The chemical problem at this site is how to cover a small greasy patch surrounded by charge. The target, a DUF1801 domain-containing protein from Nocardioides, presents a short helix flanked by an arginine-bearing loop on one side and an acidic loop on the other. Every structure and outcome here is a computer's prediction about the interface, and none comes from an experiment.

The target sequence is MSPYTSVDEYVASFPTHVQIELQELRRAVRAAVPIAGERLRRGLPTFTTDGTDFLSVGVGEGHLRLEPLPRRADAELTDAMADFVEDDGLQLPLKKTPYALVGRVAARLATEAGAAPLH

The starting binder, a 90-residue helical miniprotein, is SEEDEEFLAEIEAMSREELIELEREIERKIRKTKRRLRELRRKLANSLKDPDVDDEDIEFEIYLIDLHERNLSHLRRRLKMVRRVLREMA

Structure prediction before any mutation:
């Protein structure tokens, strides 16, 4: 069980430099997936679209961890992710977090979760 | 590449002790990636024999292998760069 009741409380539990990176990550995801919601799942910030979880974020030693990997990606996204892959997720360095990549991964995952333009 | 040029500039500014630690870190990541690839290749081989595993899961397993192979290639390239800089310091 998470000791936190919100994503904001989770973020506030870290040192300032980590909080900055987490807030920048949240902005990058929302820019790429404007309809994204947030909740805590299994103690981690989790982005949702229409109630479906599509991306979870964790904090590790010197990195942010994003799960899951997209099940498909074009060659450009695959190349960009490859530098950061670790098992079934991405480990992104805190010192130089690639926020453009975060946005692209989030968009792909949201699409896989069924987020489509309203028509 | 631009990323490789940036990486080279970074490591050329490092101390010998920092480079030795980076070399060991890259070596650890290579070993881990090689172990993961063995696991993924074994899983794919089993999936190809299993009639209950559908084509989408097989495609994903192939994709994961490709992704980790690209990561390994990246790590090997960076290891060579670090080792070259270390030799030039000797």
């Amino acid at each position: 069980m998470s000791p936190y009741t919100s994503v904001d409380e989770y973020v506030a539990s870290f040192p300032t430099h980590v909080q900055i990176e987490l807030q920048e990550l949240r902005r990058a995801v929302r820019a790429a997936v404007p309809i994204a919601g947030e909740r805590l799942r299994r103690g981690l910030p989790t982005f949702t679209t229409d109630g479906t979880d599509f991306l979870s974020v964790g904090v590790g030693e010197g990195h942010l961890r994003l799960e899951p990997l997209p099940r498909r990606a074009d060659a450009e996204l695959t190349d960009a992710m490859a530098d950061f892959v670790e098992d079934d997720g991405l480990q992104l360095p805190l010192k130089k977090t690639p926020y453009a990549l975060v946005g692209r991964v989030a968009a792909r995952l949201a699409t896989e979760a069924g987020a489509a333009p309203l028509h | 590449s631009e990323e490789d040029e940036e990486f080279l500039a970074e490591i050329e500014a490092m101390s010998r002790e920092e480079l030795i630690e980076l070399e060991r870190e890259i070596e650890r990541k290579i070993r881990k990636t090689k172990r993961r690839l063995r696991e993924l290749r074994r899983k794919l081989a089993n999936s190809l024999k299993d009639p209950d595993v559908d084509d989408e899961d097989i495609e994903f397993e192939i994709y994961l292998i490709d992704l980790h192979e690209r990561n390994l290639s990246h790590l090997r390239r960076r290891l060579k760069m670090v080792r070259r800089v270390l030799r030039e310091m000797a």

The binder lays its third helix across the site, with charged side chains from the other helices reaching the rim. Each mutant is compared with the working design, the best one so far, and mutations always refer to the binder.

We begin with L67K. Leu67, midway along the third helix, nestles among the target's Leu69, Thr78, Met81, Ala82 and Val85. The mutation is predicted to diminish binding sharply, and the complex no longer has a reliable arrangement. The likely cost is putting a charge into a largely nonpolar pocket, so leucine stays.

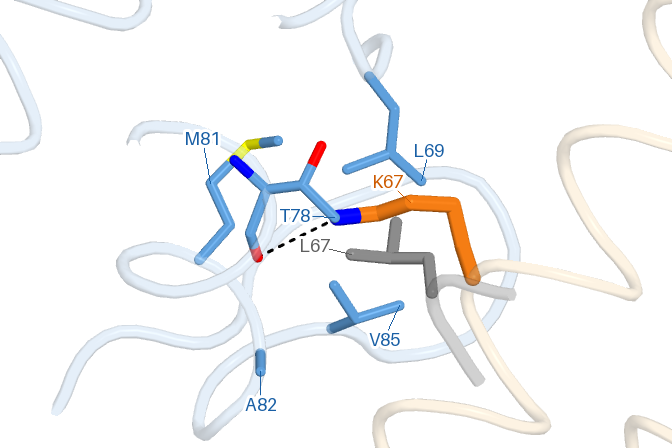
L67K beside the target's Leu69, Thr78, Met81, Ala82 and Val85, with the old side chain gray, the new one orange and target residues blue. Here and below, any dashes link polar atoms that lie close in one sampled model; the text follows the consensus of the predictions, so the two can differ.

E59D shortens a glutamate early in the same helix that forms a salt bridge with the target's Arg72. Predicted binding is essentially unchanged, and Glu59 is kept. The aspartate makes no lasting contact, which suggests that this ion pair contributes little.

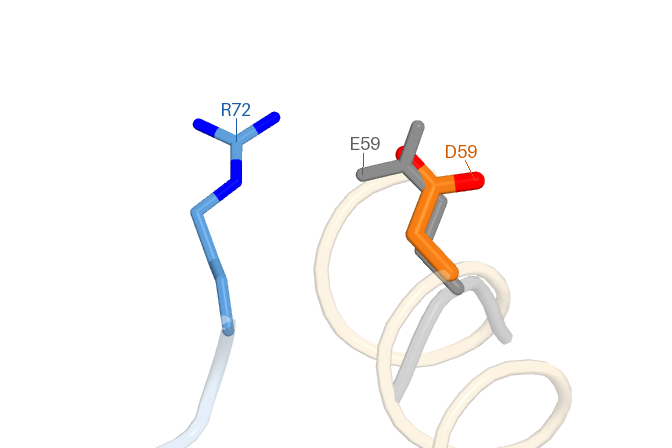
E59D with the target's Arg72.

H74F alters the far end of the interface, where His74 rests against the target's Asp83 and hydrogen-bonds to it. This is predicted to boost binding, and the mutant becomes the working design. Phenylalanine keeps the packing without the hydrogen bond. Elsewhere, the binder's Glu3 no longer sits near the like-charged Asp83, Lys32 stops packing against the target's Glu86, and Arg36 leaves the target's Asp87. A larger nonpolar ring or the relief of repulsion may help, but the contacts give no clear explanation.

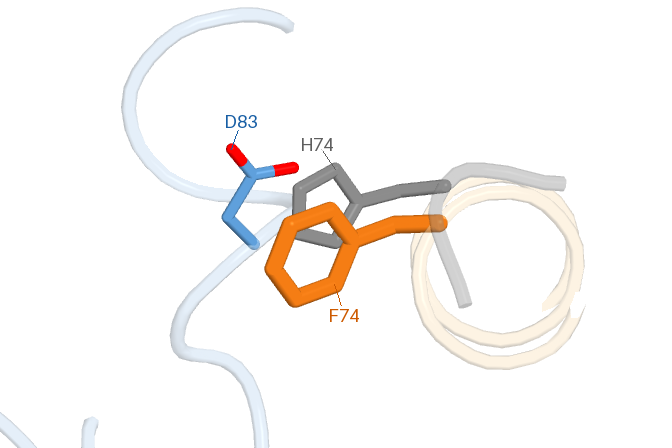
H74F with the target's Asp83.

F60E+R70Y replaces Phe60, which lies against the target's Arg71, and Arg70, which covers the target's Thr78 and Ala82 and pairs with Asp79. The pair is predicted to diminish binding severely and is dropped. No dependable complex emerges, so we cannot tell whether losing the ring or the charge matters more.

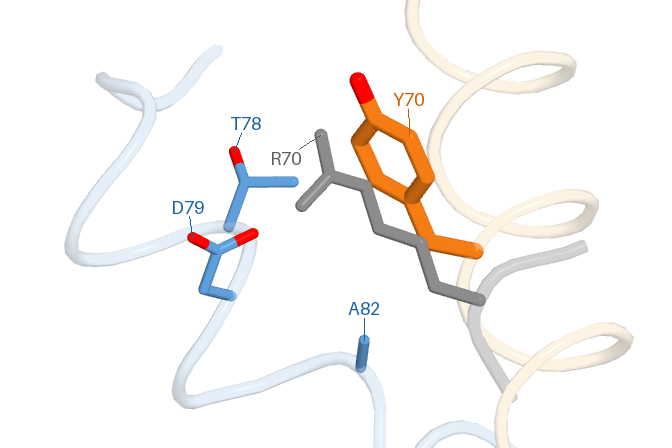
R70Y with the target's Thr78, Asp79 and Ala82.

In K32I+L67F, the second helix gives up a lysine paired with the target's Glu86 and Asp87, while the leucine in the nonpolar pocket becomes aromatic. Predicted binding falls steeply, and both are set aside. The binder's placement becomes uncertain. A rigid ring may fit the pocket poorly, though the removed lysine could also be responsible.

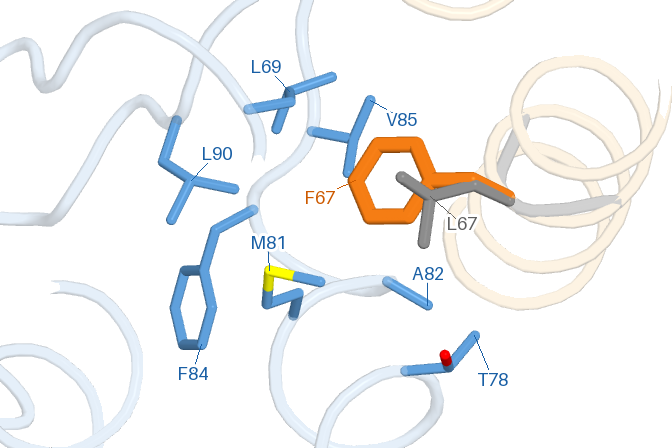
L67F laid onto the earlier design's pose, with target residues including Leu69, Met81, Phe84, Val85 and Leu90.

R36K exchanges one cation for another on the second helix, where Arg36 now pairs with the target's Asp88. The mutation is predicted to leave binding about where it was, and arginine remains. Lysine lies against Asp87 and forms salt bridges with both it and Asp88, so either positive side chain seems to suit this loop.

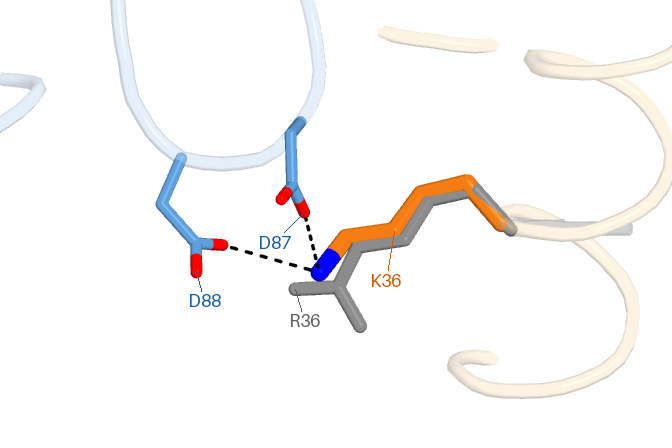
R36K with the target's Asp87 and Asp88.

E56D+Y63F shortens Glu56, a partner of the target's Arg72, and removes the hydroxyl from Tyr63, which sits against the target's Arg71 and Ala73. Together they are predicted to boost binding, and both are carried forward. Asp56 only grazes the arginines, while Phe63 extends its packing to Arg72 and Thr78. A ring with no hydroxyl to desolvate may settle in more closely, but neither mutation is tested alone.

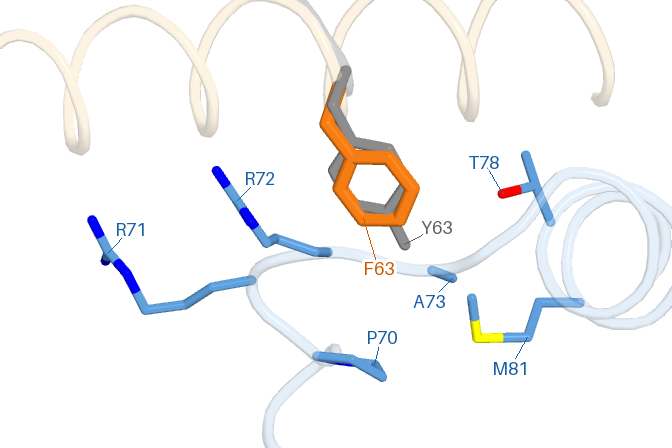
Y63F with the target's Pro70, Arg71, Arg72, Ala73, Thr78 and Met81.

D54P+F60H+H68Y changes a loop aspartate with no regular target contact, the phenylalanine against the target's Arg71, and His68, which touches the target's Val85 and hydrogen-bonds to the Asp87 backbone. The combination is predicted to boost binding and becomes the working design. Pro54 stays clear of the target. His60 keeps the packing on Arg71 and adds a hydrogen bond to its backbone, while Tyr68 still covers Val85 and now hydrogen-bonds to the backbone and side chain of Asp88. The binder's Asp56 also pairs with Arg71, Glu59 leans on Arg72, and Phe63 reaches Met81. Rings that both pack and hydrogen-bond plausibly suit these loops, although proline might also help by stiffening the binder.

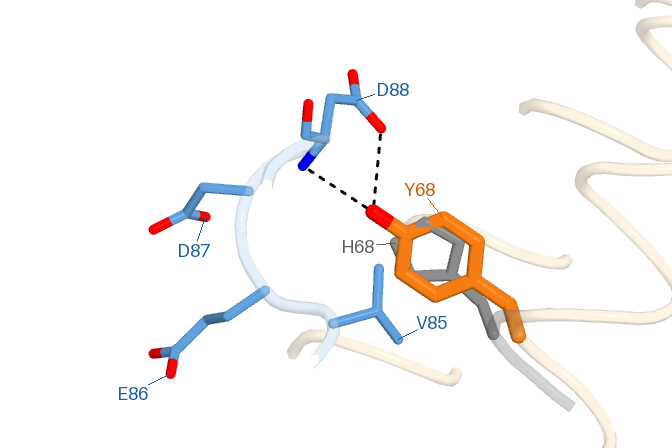
H68Y with the target's Val85, Glu86, Asp87 and Asp88.

L64M+R70E alters Leu64, which just brushes the target's Leu69, and reverses the charge of Arg70, which lies on the target's Thr78 and pairs with Asp79. This mutant is predicted to diminish binding greatly and is discarded. Met64 does pack against Leu69, but Glu70 puts a negative charge beside Asp79. The binder's Tyr68 also loses its hydrogen bonds to Asp88, and Lys29 its salt bridge to the target's Glu86. Repulsion at position 70 is the likeliest cause.

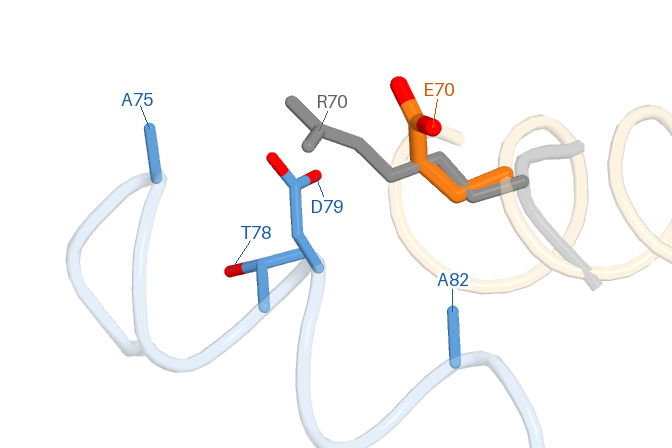
R70E with the target's Ala75, Thr78, Asp79 and Ala82.

H60I+Y68H+N71M replaces residues that hydrogen-bond to the target's backbone: His60 at Arg71, Tyr68 at Asp88, and Asn71 at Ala82. The binder's Asn71 also touches Val85. A large drop in binding is predicted, and the working design stands. No trustworthy structure results. Isoleucine and methionine cannot donate side-chain hydrogen bonds, which may explain much of the loss, but the individual effects are inseparable.

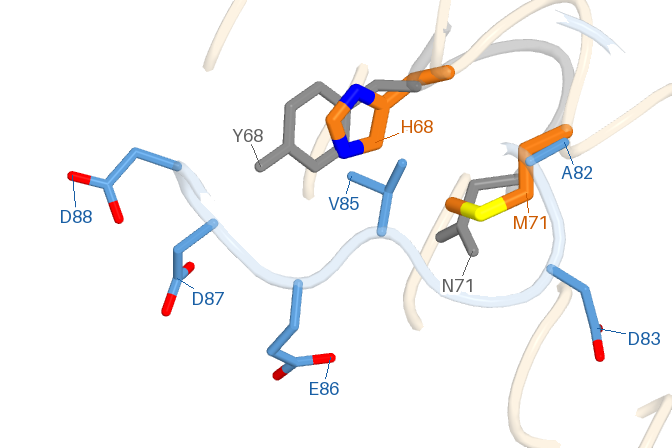
Y68H+N71M with the target's Ala82, Asp83, Val85, Glu86, Asp87 and Asp88.

H60W+F74K enlarges the ring bonded to the target's Arg71 and puts a cation where Phe74 rests on the target's Asp83. It is predicted to diminish binding and is not kept. Lys74 forms salt bridges with Asp79 and Asp83, and Trp60 packs against Leu69 and Arg71 without the backbone hydrogen bond. Meanwhile the binder's Asp56 parts from Arg71, Glu59 stops packing on Arg72, and Lys29 releases Glu86. The new ion pairs, perhaps too exposed to be worth much, apparently fail to offset these losses.

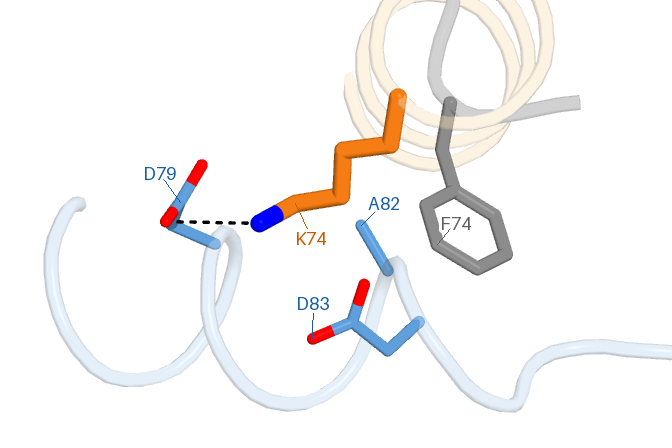
F74K with the target's Asp79, Ala82 and Asp83.

E6Q+R36Y+R70Y neutralizes Glu6 on the first helix, Arg36 and Arg70, which pair with the target's Lys96, Asp88 and Asp79 respectively. The prediction is for greatly diminished binding, so none is retained. Gln6 loses contact, Tyr36 hydrogen-bonds to Asp88, and Tyr70 lies over Thr78, Asp79 and Ala82. The binder's Lys32 also lets go of Glu86. Neutral contacts seem a poor substitute for positive charge on this acidic surface.

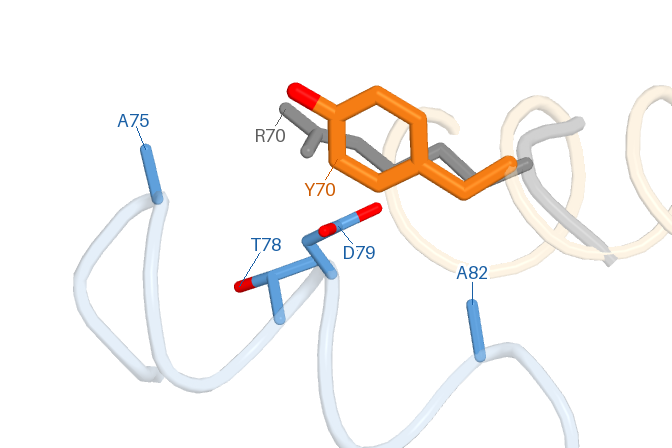
R70Y with the target's Ala75, Thr78, Asp79 and Ala82.

E6D+K29T shortens the partner of the target's Lys96 and replaces Lys29, which reaches from the second helix to the target's Glu86. These mutations are predicted to diminish binding and are left behind. Asp6 preserves its salt bridge, whereas Thr29 has no regular contact and the binder's Asn71 slips off Val85. That points tentatively to the loss of the lysine.

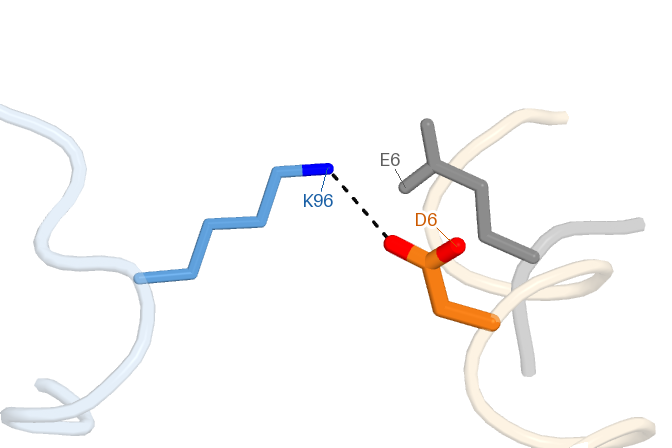
E6D with the target's Lys96.

K32R+D56E+Y68Q changes Lys32, paired with the target's Glu86 and Asp87; Asp56, paired with the target's Arg71 and Arg72; and Tyr68, which spans Val85 and Asp88. Predicted binding is diminished, and the mutant goes no further. Arg32 holds only Glu86, Glu56 scarcely reaches Arg71, and Gln68 hydrogen-bonds to the Asp87 backbone but leaves Val85. Each position gives something up, so the cost may be shared.

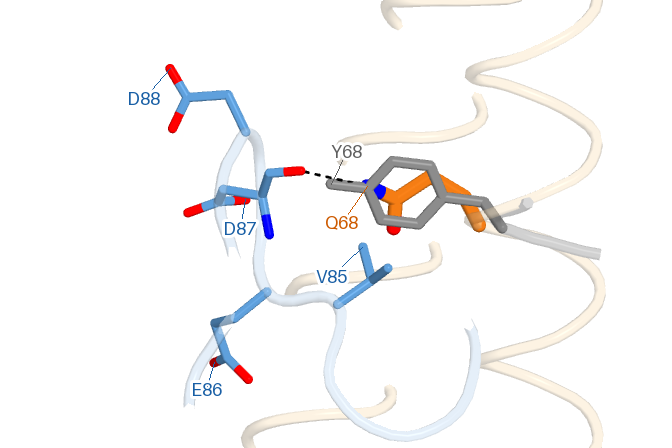
Y68Q with the target's Val85, Glu86, Asp87 and Asp88.

L67H puts an imidazole where leucine fills the pocket lined by the target's Leu69, Thr78, Met81, Ala82 and Val85. On its own it is predicted to diminish binding drastically, and Leu67 stays. The binder has no well-defined position. Histidine is both polar and flat, and the results with lysine and phenylalanine are likewise consistent with a pocket that prefers an aliphatic side chain.

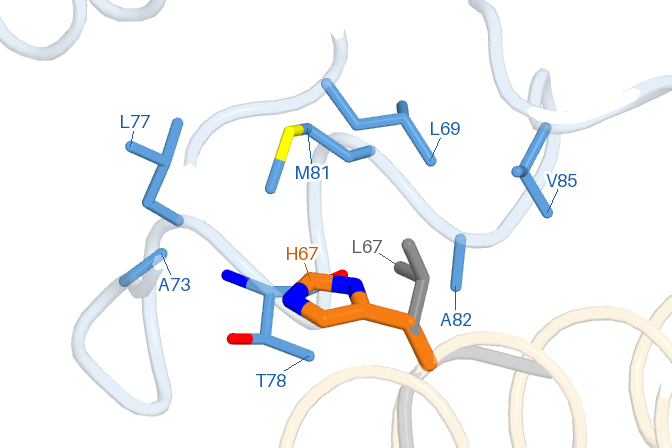
L67H laid onto the earlier design's pose, with target residues including Leu69, Leu77, Thr78, Met81, Ala82 and Val85.

R36F+H60F puts phenylalanine in place of both the partner of the target's Asp88 and the histidine bonded to the target's Arg71 backbone. The pair is predicted to diminish binding, leaving the working design as it is. Phe36 hardly meets Asp88, and Phe60 packs on Arg71 without a hydrogen bond. The binder's Asp56 gains a backbone hydrogen bond to Arg72, but Phe63 loses Met81 and Tyr68 loses the Asp88 side chain. Both positions may benefit from polar groups, though this mutant cannot separate them.

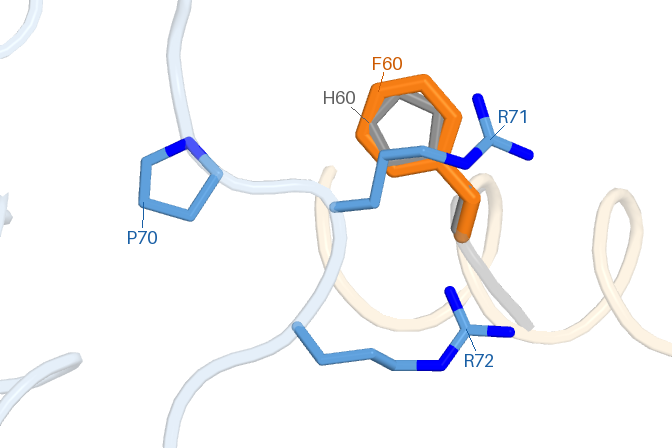
H60F with the target's Pro70, Arg71 and Arg72.

Y68R+R70F replaces the tyrosine spanning the target's Val85 and Asp88 and the arginine paired with the target's Asp79. Binding is predicted to fall sharply, and neither mutation is adopted. Arg68 only hydrogen-bonds to the Asp87 backbone, Phe70 packs on Thr78 and Asp79 with no charge to offer, and the binder's Lys29 loses Glu86. Net charge is preserved, so where the cation and the ring sit appears to matter.

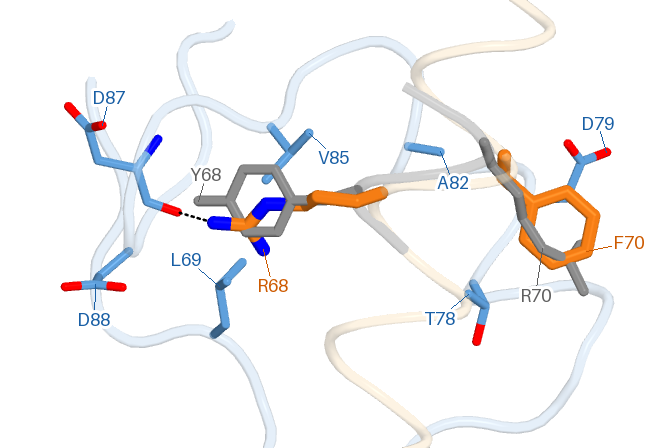
Y68R+R70F with the target's Leu69, Thr78, Asp79, Ala82, Val85, Asp87 and Asp88.

E6K reverses the charge that pairs with the target's Lys96. It makes no appreciable difference to predicted binding, and Glu6 is retained. Lys6 now sits near a like charge at no evident cost, presumably because both side chains are flexible and well solvated.

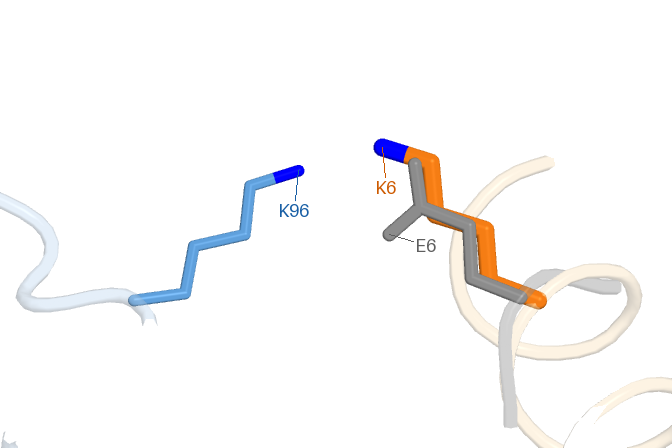
E6K with the target's Lys96.

The best design overall carries D54P+E56D+F60H+Y63F+H68Y+H74F. It is predicted to bind far better than the starting binder, with a confidently modelled interface.

Its sequence is SEEDEEFLAEIEAMSREELIELEREIERKIRKTKRRLRELRRKLANSLKDPDVPDDDIEHEIFLIDLYERNLSFLRRRLKMVRRVLREMA

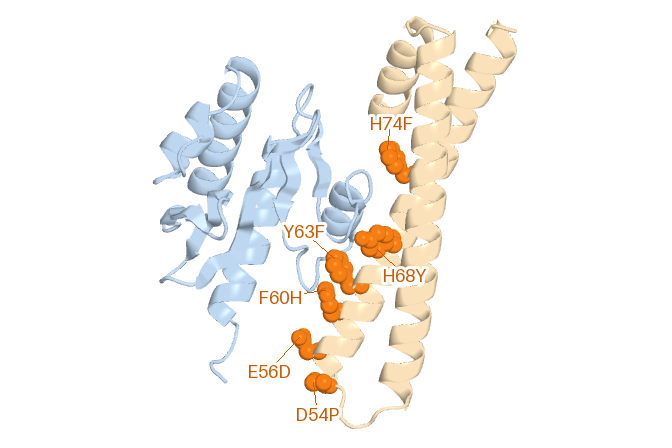
The final complex, with the target pale blue, the binder pale orange and side chains that differ from the start as orange spheres.

The predictions favor a binder whose third helix carries a nonpolar center with well-placed polar groups around it. Leucine at 67 fills the target's pocket around Leu69, Met81 and Val85, with phenylalanine at 63 covering the adjoining surface and another at 74 resting on Asp83. Arginine is favored at 70, opposite the target's Asp79: every mutant that replaces it fares far worse, though always alongside other mutations. With the same caveat, the predictions favor side chains that hydrogen-bond to the target's backbone, namely histidine at 60, tyrosine at 68 and asparagine at 71.

At the rim, they favor cations at binder positions 29, 32 and 36 facing the acidic loop, and aspartate at 56 facing the arginines, while the salt bridges from 6 and 59 appear dispensable. They argue against a charged or polar residue at 67, and possibly an aromatic one, against an acid at 70, and against trading the binder's cations or backbone hydrogen bonds for extra nonpolar contact.